# Shaping a nanobody interface through side-chain changes

The target was Immunity protein 50 of a polymorphic toxin system, from Frondihabitans.

Target sequence: MNVTAFLADSAETVNGKIYAMGIGWDLLVSPTFPFAFPRVALGVMIHVEWTETDVDHELRVHLETEDGVVIPMTQPDPREPEQRVTAEWGTTFRVGRPPALSPGSEQIVPFSLNVNDLTFPAPGGYSWVIVIDGEVEARLPLKVAVAPQPA

Starting nanobody, numbered sequentially along the chain: QVQLQESGGGLVQAGDSLRLSCAASGRIVSIFFMGWFRQAPGKEREFVAASASTEFYADSVKGRFTISRNNAKNTVYLQMNSLKPEDTAVYYCVALVVEDDDEDDTKEMSLYWGQGTQVTVSS

Folding the sequences together gives this model.
């Protein structure tokens, strides 16, 4: 499967379409760490080929550091430190073969994800990893840097 | 393996001040938060304060206790002013860290607790 994906300020999927705002960035800056950013959104378009129709597929998304450390998608709450946090987002999908499509046709399945108050514990390189049926199909780089300080 | 070492507890009179310290040591990649809980005899452990992306305080200590952190030393401090007898408890350090585990080549968040330090405030 081929994947087209992007970062956004917000994204929602409504009636088979992604509605996204604030696309075209891959850099965040902060003067201090740990850093909680209000919202990171992803848009994901999966191109399903004819031979991949009528079968269940699994989509998983997670955030890693450049060293492969998985960053939780829910903000850890220090007042409830034993509360479990979510490390990945996942869903299943399936497309059929509509009579209007000829054999060999591709179909697009859109997904969107919004992550609020995402905590970056340190500056560095991060990567959003998109996994379909256990295979990494795309990576979205995200740089998080220390904000310049005045002299 | 990460260890948390508390210090600074003791016996004081009401109105006095104490400063608690907690140093985290071990194979630490990064720290999401460090903070303090306390447990008085016969009571459940309760939140006191934490340093994360911002500072958090229990209502009972706001204005009297101040949390601060030295990231270079992986150390958190709790300045406790205007101490009251009801502040008497064992104070536990807590930290949520990303650690480097040699065995699995897997890095994940782990929660650690200190062994506790006794604070006793007499009338």
């Amino acid at each position: 499967m081929n994947v087209t994906a992007f970062l956004a300020d917000s994204a929602e999927t409504v009636n088979g379409k992604i509605y996204a705002m604030g696309i075209g960035w891959d850099l965040l800056v902060s003067p201090t760490f740990p850093f909680a950013f209000p919202r990171v959104a992803l848009g994901v378009m999966i191109h399903v080929e004819w031979t991949e129709t009528d079968v269940d597929h699994e989509l998983r998304v997670h955030l890693e550091t450049e060293d492969g450390v998985v960053i939780p998608m829910t903000q850890p709450d220090p007042r409830e430190p034993e509360q479990r946090v979510t490390a990945e987002w996942g869903t299943t999908f399936r497309v059929g073969r509509p009579p209007a499509l000829s054999p060999g046709s591709e179909q697009i399945v859109p997904f969107s994800l919004n992550v609020n108050d995402l905590t970056f514990p340190a500056p560095g390189g991060y990567s959003w990893v998109i996994v379909i049926d256990g295979e990494v199909e795309a990576r979205l780089p995200l740089k998080v840097a220390v904000a310049p300080q005045p002299a | 393996q990460v260890q948390l070492q508390e210090s600074g507890g003791g016996l004081v009179q009401a109105g006095d001040s104490l400063r608690l310290s907690c140093a985290a040591s071990g194979r630490i990649v990064s720290i999401f938060f460090m903070g303090w809980f306390r447990q008085a005899p016969g009571k459940e452990r309760e939140f006191v304060a934490a340093s994360a992306s911002t500072e958090f305080y229990a209502d009972s200590v706001k204005g009297r206790f101040t949390i601060s952190r030295n990231n270079a030393k992986n150390t958190v401090y709790l300045q406790m002013n205007s101490l009251k007898p009801e502040d008497t408890a064992v104070y536990y350090c807590v930290a949520l860290v990303v650690e480097d585990d040699d065995e699995d080549d897997t890095k994940e968040m782990s929660l650690y607790w200190g062994q506790g330090t006794q604070v006793t405030v007499s009338s």

All structures and effects on binding described here came from computational prediction, and none was measured in a laboratory.

## Step 1: I31E+F32Y+V98A

The I31E+F32Y+V98A variant was expected to bind far more weakly than the running best, which at this point was the starting nanobody. In that design, binder Phe32 in CDR1 lay against target Ile71, Pro72, Pro76, Thr119 and Pro121, a largely nonpolar patch. Its neighbor Ile31 grazed target Pro34, and Val98 in CDR3 rested on target Val69.

The variant could not be placed on the target with confidence, so its contacts were unknown. A new charge at position 31, an added hydroxyl at 32 or a shorter side chain at 98 could each have disturbed nonpolar packing, but their effects could not be separated. None was kept.

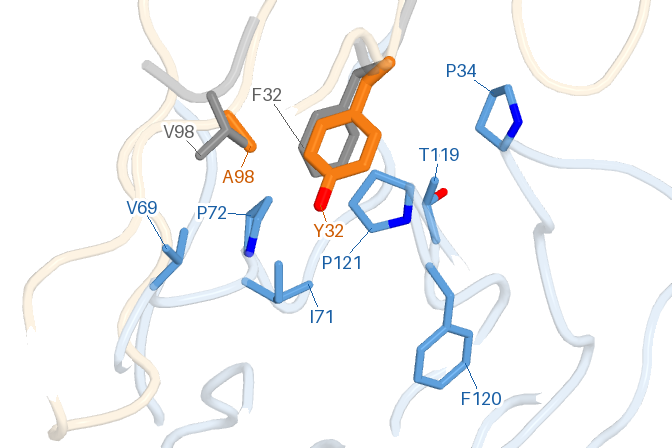
F32Y and V98A, overlaid on the earlier pose near target Val69, Ile71, Pro72 and Pro121, with old side chains in gray, new ones in orange and target residues in blue. Only one of the repeated predictions is pictured each time, with dashes for its possible hydrogen bonds; the discussion ignores those that don't recur across predictions.

## Step 2: F32W+L96Y+V98I

Judged against the running best, F32W+L96Y+V98I conferred essentially no change in predicted binding. Binder Trp32 covered the same target residues as phenylalanine had. In CDR3, Tyr96 took over the contact of Leu96 with target Pro76, and Ile98 stayed on target Val69. Elsewhere, binder Ser53 gained packing against target Pro34, while binder Phe33 lost its contact with target Pro76.

The larger side chains seemed tolerated as a set, but they reached no new partners. The starting design remained the running best.

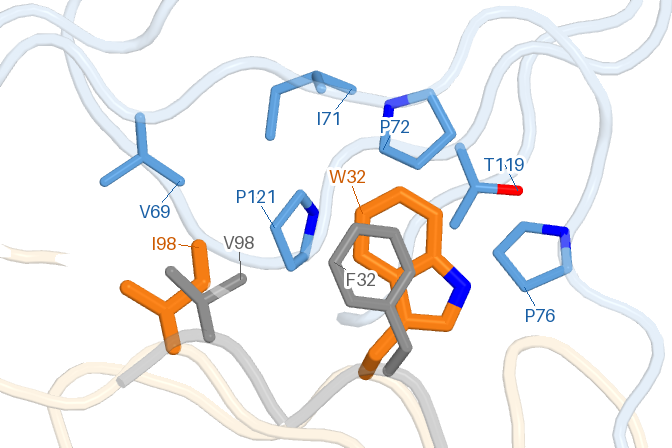
F32W and V98I beside target Val69, Ile71, Pro72, Pro76, Thr119 and Pro121.

## Step 3: F33G+K107H

F33G+K107H was predicted to be highly unfavorable for binding. Binder Phe33 in CDR1 had packed against target Pro76, Pro78 and Pro81, and binder Lys107 in CDR3 against target Val69. No reliable arrangement of the complex emerged after the changes.

Aromatic rings pack well against proline rings, whereas glycine offers no side chain and makes a loop more flexible. Losing the ring was therefore a plausible cause, although a contribution from His107 could not be excluded. Both changes were dropped.

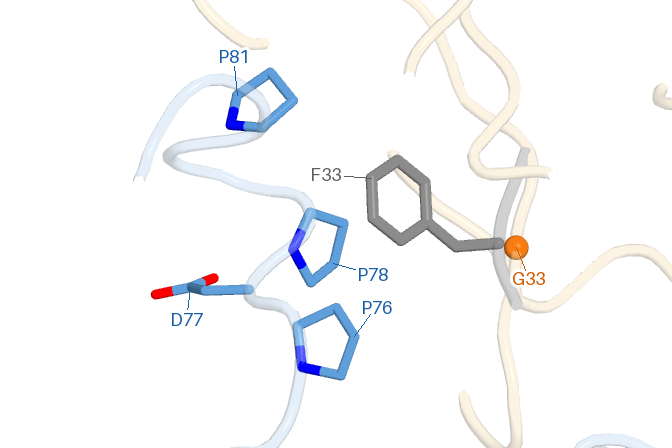
F33G, superimposed on the earlier pose, with target Pro76, Asp77, Pro78 and Pro81.

## Step 4: I31T+K107G+E108F

With I31T+K107G+E108F, the nanobody was predicted to be a better binder than the running best. Binder Thr31 brushed target Pro121 as well as Pro34, which Ile31 had already grazed. In CDR3, Gly107 gave up the lysine's packing on target Val69 and only skimmed that residue and Asp67. Binder Phe108 lightly touched target Val69, whereas Glu108 had had no consistent partner.

These faint contacts did not explain the gain, and no single change could be credited. All three were carried forward in the new running best.

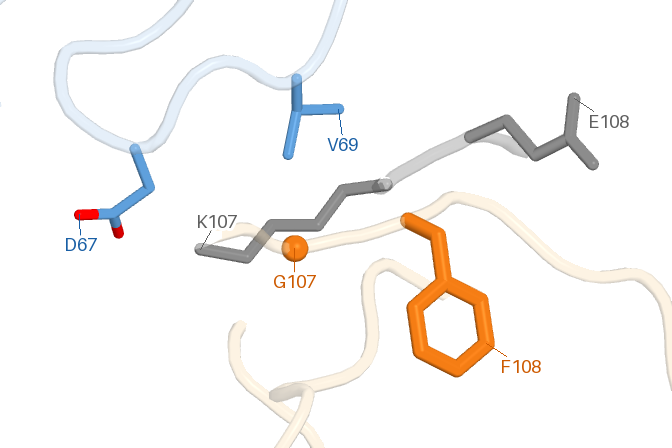
K107G and E108F next to target Asp67 and Val69.

## Step 5: S30K+S53T

By the model's reckoning, the S30K+S53T variant was a far weaker binder than the running best. Binder Ser30 in CDR1 had sat against target Pro121, while Ser53 in CDR2 made glancing contact with target Pro34, Ala36 and Gln75. The variant had no dependable bound structure.

A long, charged lysine may have been hard to fit where a small serine met a proline, but the branched threonine arrived with it, leaving the cause unresolved. Neither was retained.

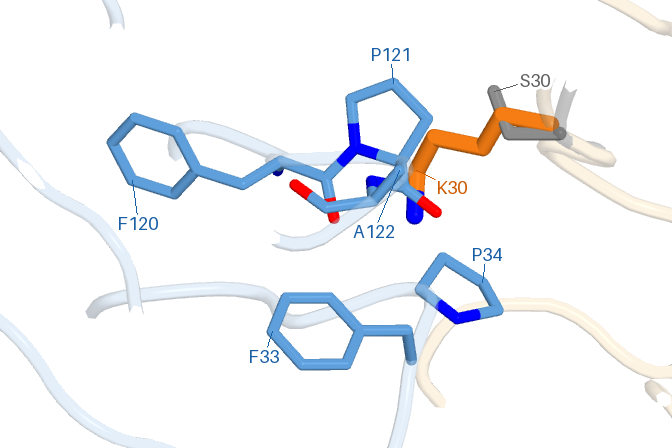
S30K, laid over the earlier pose, among target Phe33, Pro34, Phe120, Pro121 and Ala122.

## Step 6: S30H

With S30H present, the binder's hold on the target was predicted to loosen greatly. Binder His30 still packed against target Pro121, as serine had. However, a hydrogen bond from Asn71 in the binder's framework to the backbone of target Phe33 disappeared.

This single change showed that position 30 was sensitive. The bulky imidazole ring may have nudged the surfaces apart, an interpretation consistent with the lysine variant in step 5. The running best kept its serine.

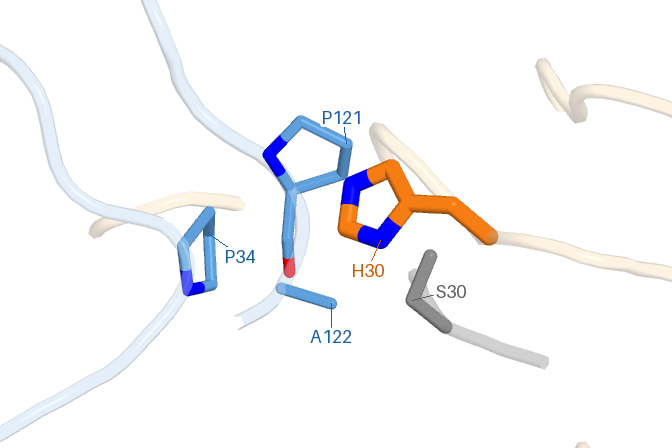
S30H alongside target Pro34, Pro121 and Ala122.

## Step 7: F33I+T106R

For the F33I+T106R variant, expected binding was far weaker than that of the running best. Before the changes, binder Phe33 lay on target Pro76, Pro78 and Pro81, while Thr106 in CDR3 only just reached target Asp67. Afterward, the model could not settle on a placement for the nanobody.

Isoleucine is hydrophobic but lacks a flat aromatic face. Together with step 3, this suggested that the target's prolines favored a ring, although each variant had carried a second change. The pair was discarded.

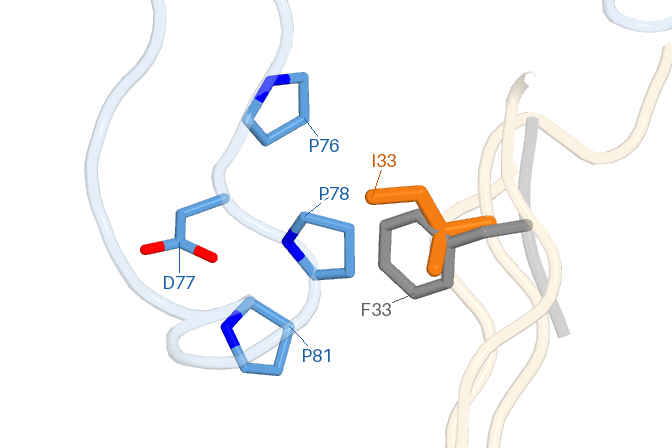
F33I with target Pro76, Asp77, Pro78 and Pro81.

## Step 8: L96P+T106S

Relative to the running best, L96P+T106S conferred greatly diminished binding in the prediction. Binder Leu96 had rested on target Pro76, and binder Thr106 had grazed target Asp67. The variant gave no trustworthy complex from which to read new contacts.

Proline restricts the backbone and removes an amide hydrogen, so it may have distorted the start of CDR3. That seemed likelier than harm from the conservative change at 106, though the two were not separated. Neither went forward.

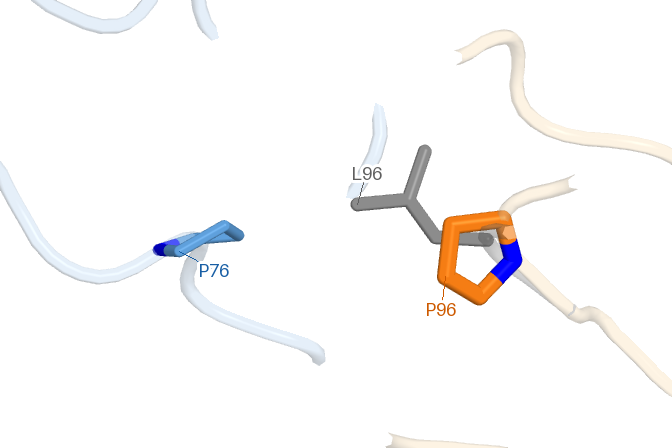
L96P, placed on the earlier pose, near target Pro76.

## Step 9: S30A

S30A was computed to be favorable for binding. Binder Ala30 packed against target Pro121 just as Ser30 had, so the difference apparently lay in the quality of that contact.

Alanine keeps serine's small size but lacks its hydroxyl, a group that is costly to bury without a hydrogen-bond partner. A preference for a small, nonpolar side chain also fitted the histidine and lysine results. S30A joined I31T+K107G+E108F in the running best.

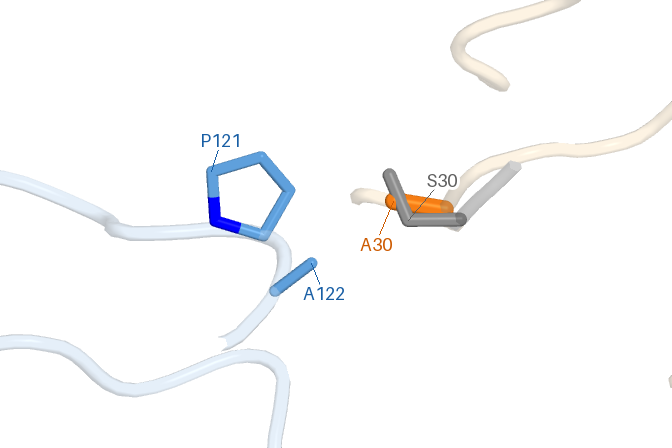
S30A beside target Pro121 and Ala122.

## Step 10: L96N

With L96N, the nanobody was modelled as a poorer binder than the running best. Binder Leu96 had packed against target Pro76, but Asn96 made only marginal contact with it.

Asparagine branches much as leucine does, yet ends in a polar amide, probably a poor match for proline's hydrocarbon ring. Tyrosine, tolerated among the changes of step 2, had still offered a broad nonpolar face. Leu96 stayed.

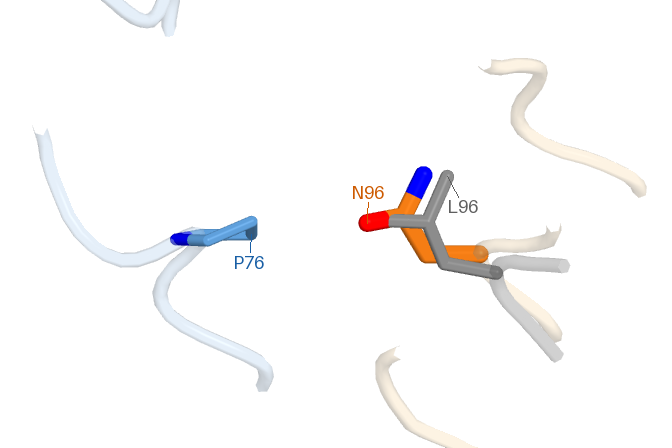
L96N next to target Pro76.

## Step 11: S53V+F56Y

By the model's estimate, the S53V+F56Y variant was a stronger binder than the running best. Both changes lay in CDR2. Where binder Ser53 had merely brushed target Pro34, Ala36 and Gln75, Val53 packed against target Pro34, Phe35 and Ala36, a stretch running from a loop into a strand. Binder Tyr56 preserved the contacts of Phe56 with target Pro78 and Arg79.

Valine's methyl groups suited this nonpolar stretch and offered the more visible explanation, but Tyr56 might also have contributed. Both were carried into the running best.

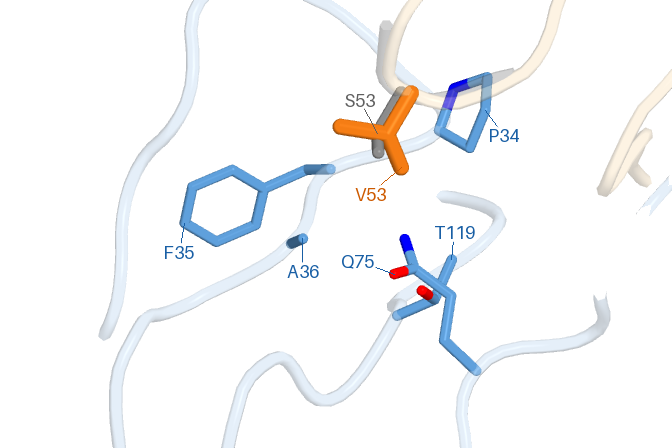
S53V among target Pro34, Phe35, Ala36, Gln75 and Thr119.

## Step 12: F32W+A50V

Once F32W+A50V was introduced, the binder's predicted hold loosened sharply. Binder Phe32 had covered target Pro72, Pro76, Thr119 and Pro121; Trp32 exchanged Pro76 and Pro121 for target Ile71 and Gln75. Val50 in CDR2 stayed on target Pro78, as alanine had. Packing was also lost between binder Phe33 and target Pro76, binder Phe47 and target Pro78, and binder Val53 and target Phe35.

The scattered losses suggested that added bulk had shifted the interface. Because Trp32 had been tolerated in step 2, the cause could have been Val50, the combination, or tryptophan in its altered surroundings. Both changes were rejected.

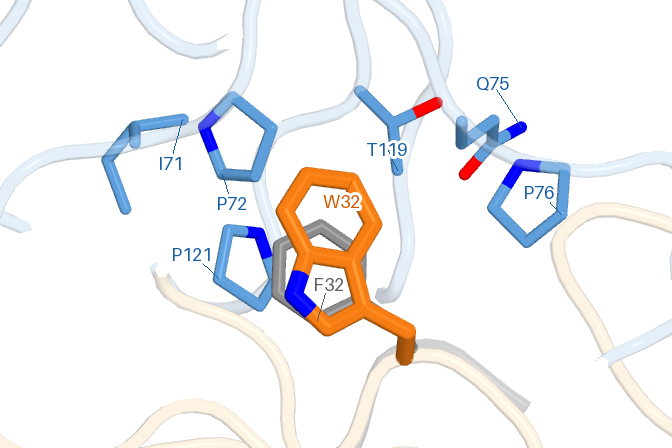
F32W with target Ile71, Pro72, Gln75, Pro76, Thr119 and Pro121.

## Step 13: V53L

The V53L variant was expected to bind more weakly than the running best. Binder Leu53 met target Pro34, Phe35 and Ala36, the same partners as valine, so the contacts alone did not account for the decline.

Leucine is longer and more flexible, and it may have fitted this surface less snugly than compact valine. Val53 was retained.

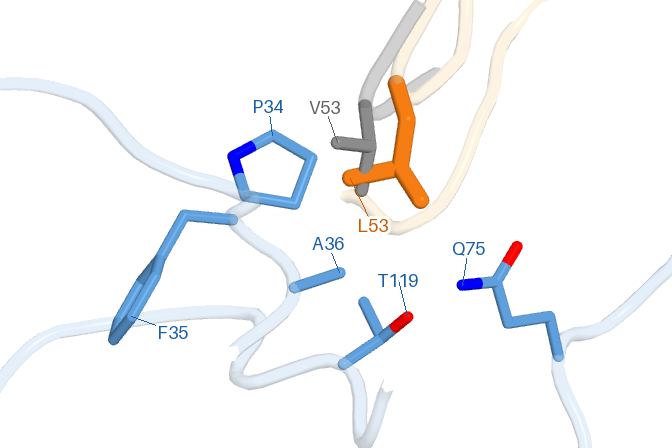
V53L near target Pro34, Phe35, Ala36, Gln75 and Thr119.

## Step 14: A52N+G107F

Compared with the running best, A52N+G107F conferred much poorer predicted binding. Ala52 in the binder's CDR2 had grazed target Pro34, and Asn52 added light touches on target Gln75, Pro76 and Pro78. Binder Phe107 packed against target Asp67 and Val69, which glycine had only skimmed. Meanwhile, binder framework residue Phe47 lost its packing on target Pro78.

As in step 12, larger side chains came with the loss of that framework contact, perhaps because they displaced the binder. Either change could have been responsible, and neither was kept.

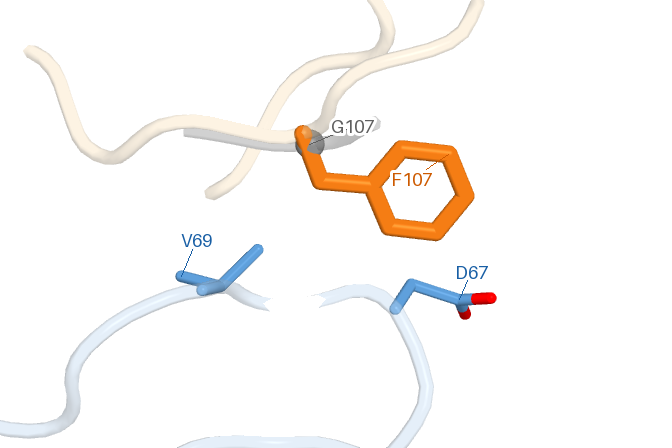
G107F beside target Asp67 and Val69.

## Step 15: T106R

T106R was predicted to be about neutral for binding. Binder Thr106 had made slight contact with target Asp67, whereas Arg106 formed a hydrogen bond to the backbone of target Gly68. Competition from water and the cost of ordering a long side chain may have offset that bond. The running best was unchanged.

This result also pointed to F33I as the likelier cause of the loss in step 7, although the surrounding design had changed since then.

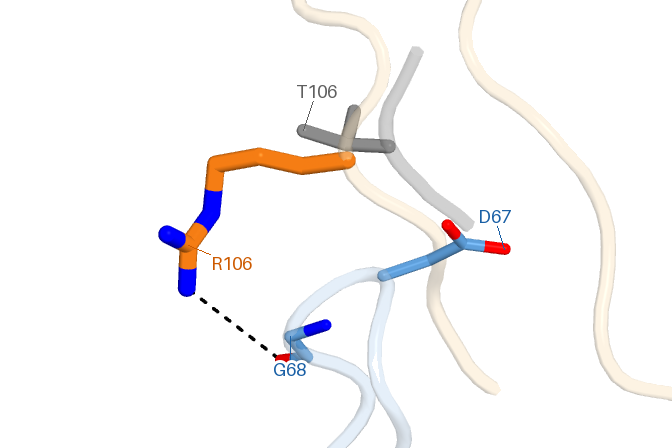
T106R with target Asp67 and Gly68.

## Step 16: L96S

With L96S, the nanobody was predicted to be a far poorer binder than the running best. Binder Leu96 had rested on target Pro76, but Ser96 kept no persistent contact with the target. Binder Met109 gained packing against target Pro76 and Val85, while binder Val53 lost its contact with target Phe35.

Methionine may have moved into the vacated space without making up for the leucine. As with asparagine, a small polar side chain seemed unable to cover the proline. The change was not adopted.

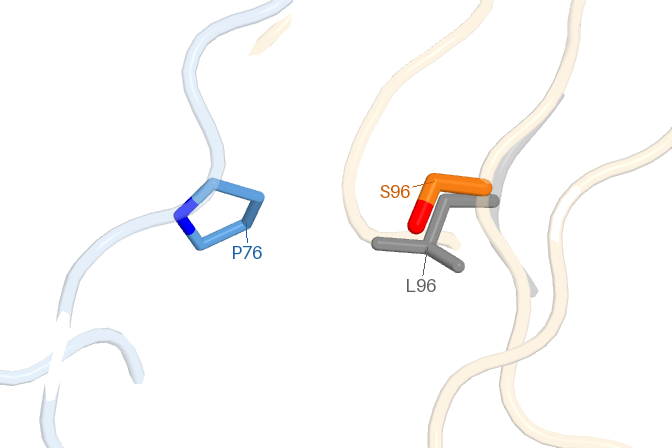
L96S near target Pro76.

## The resulting design

The overall best design came from step 11 and carried S30A+I31T+S53V+F56Y+K107G+E108F. Its predicted binding was far better than that of the starting nanobody, and its interface was modelled with confidence.

Final sequence: QVQLQESGGGLVQAGDSLRLSCAASGRIVATFFMGWFRQAPGKEREFVAASAVTEYYADSVKGRFTISRNNAKNTVYLQMNSLKPEDTAVYYCVALVVEDDDEDDTGFMSLYWGQGTQVTVSS

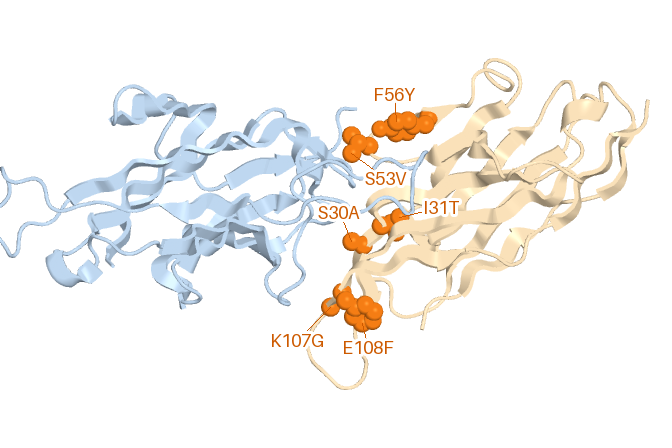
The whole final complex, with the target in pale blue, the binder in pale orange and side chains that differ from the start as orange spheres.

## What this target wants from a binder

The predictions favored close, mostly nonpolar packing on the target's proline-rich loops. Binder Phe32 covered target Pro72, Pro76, Thr119 and Pro121, while binder Phe33 covered target Pro76, Pro78 and Pro81. Phenylalanine was the best-supported choice at both positions, though neither was changed alone. Binder position 96 favored a sizeable hydrophobic side chain, such as leucine, against target Pro76.

Around these, binder Phe37, Phe47, Ala50, Tyr56, Val94, Leu111 and Trp113 lined the target loop from Pro78 to Glu82, and binder Val98 and Met109 met target Val69 and Pro72, respectively. Hydrogen bonds linked binder Asn71 to the backbone of target Phe33, and binder Trp113 to target Glu82. Most of these supporting positions were never varied.

Compact nonpolar residues were favored elsewhere: alanine at binder position 30, against target Pro121 and Ala122, and valine at 53, against target Pro34, Phe35 and Ala36.

The predictions disfavored bulk at binder position 30, leucine at 53 and small polar residues at 96. With less certainty, because the changes came in pairs, they also argued against removing the ring at 33, placing proline at 96, or enlarging the small residues at 50, 52 and 107. New contacts did not by themselves improve predicted binding, particularly when packing on target Pro76 or Pro78 was lost in exchange.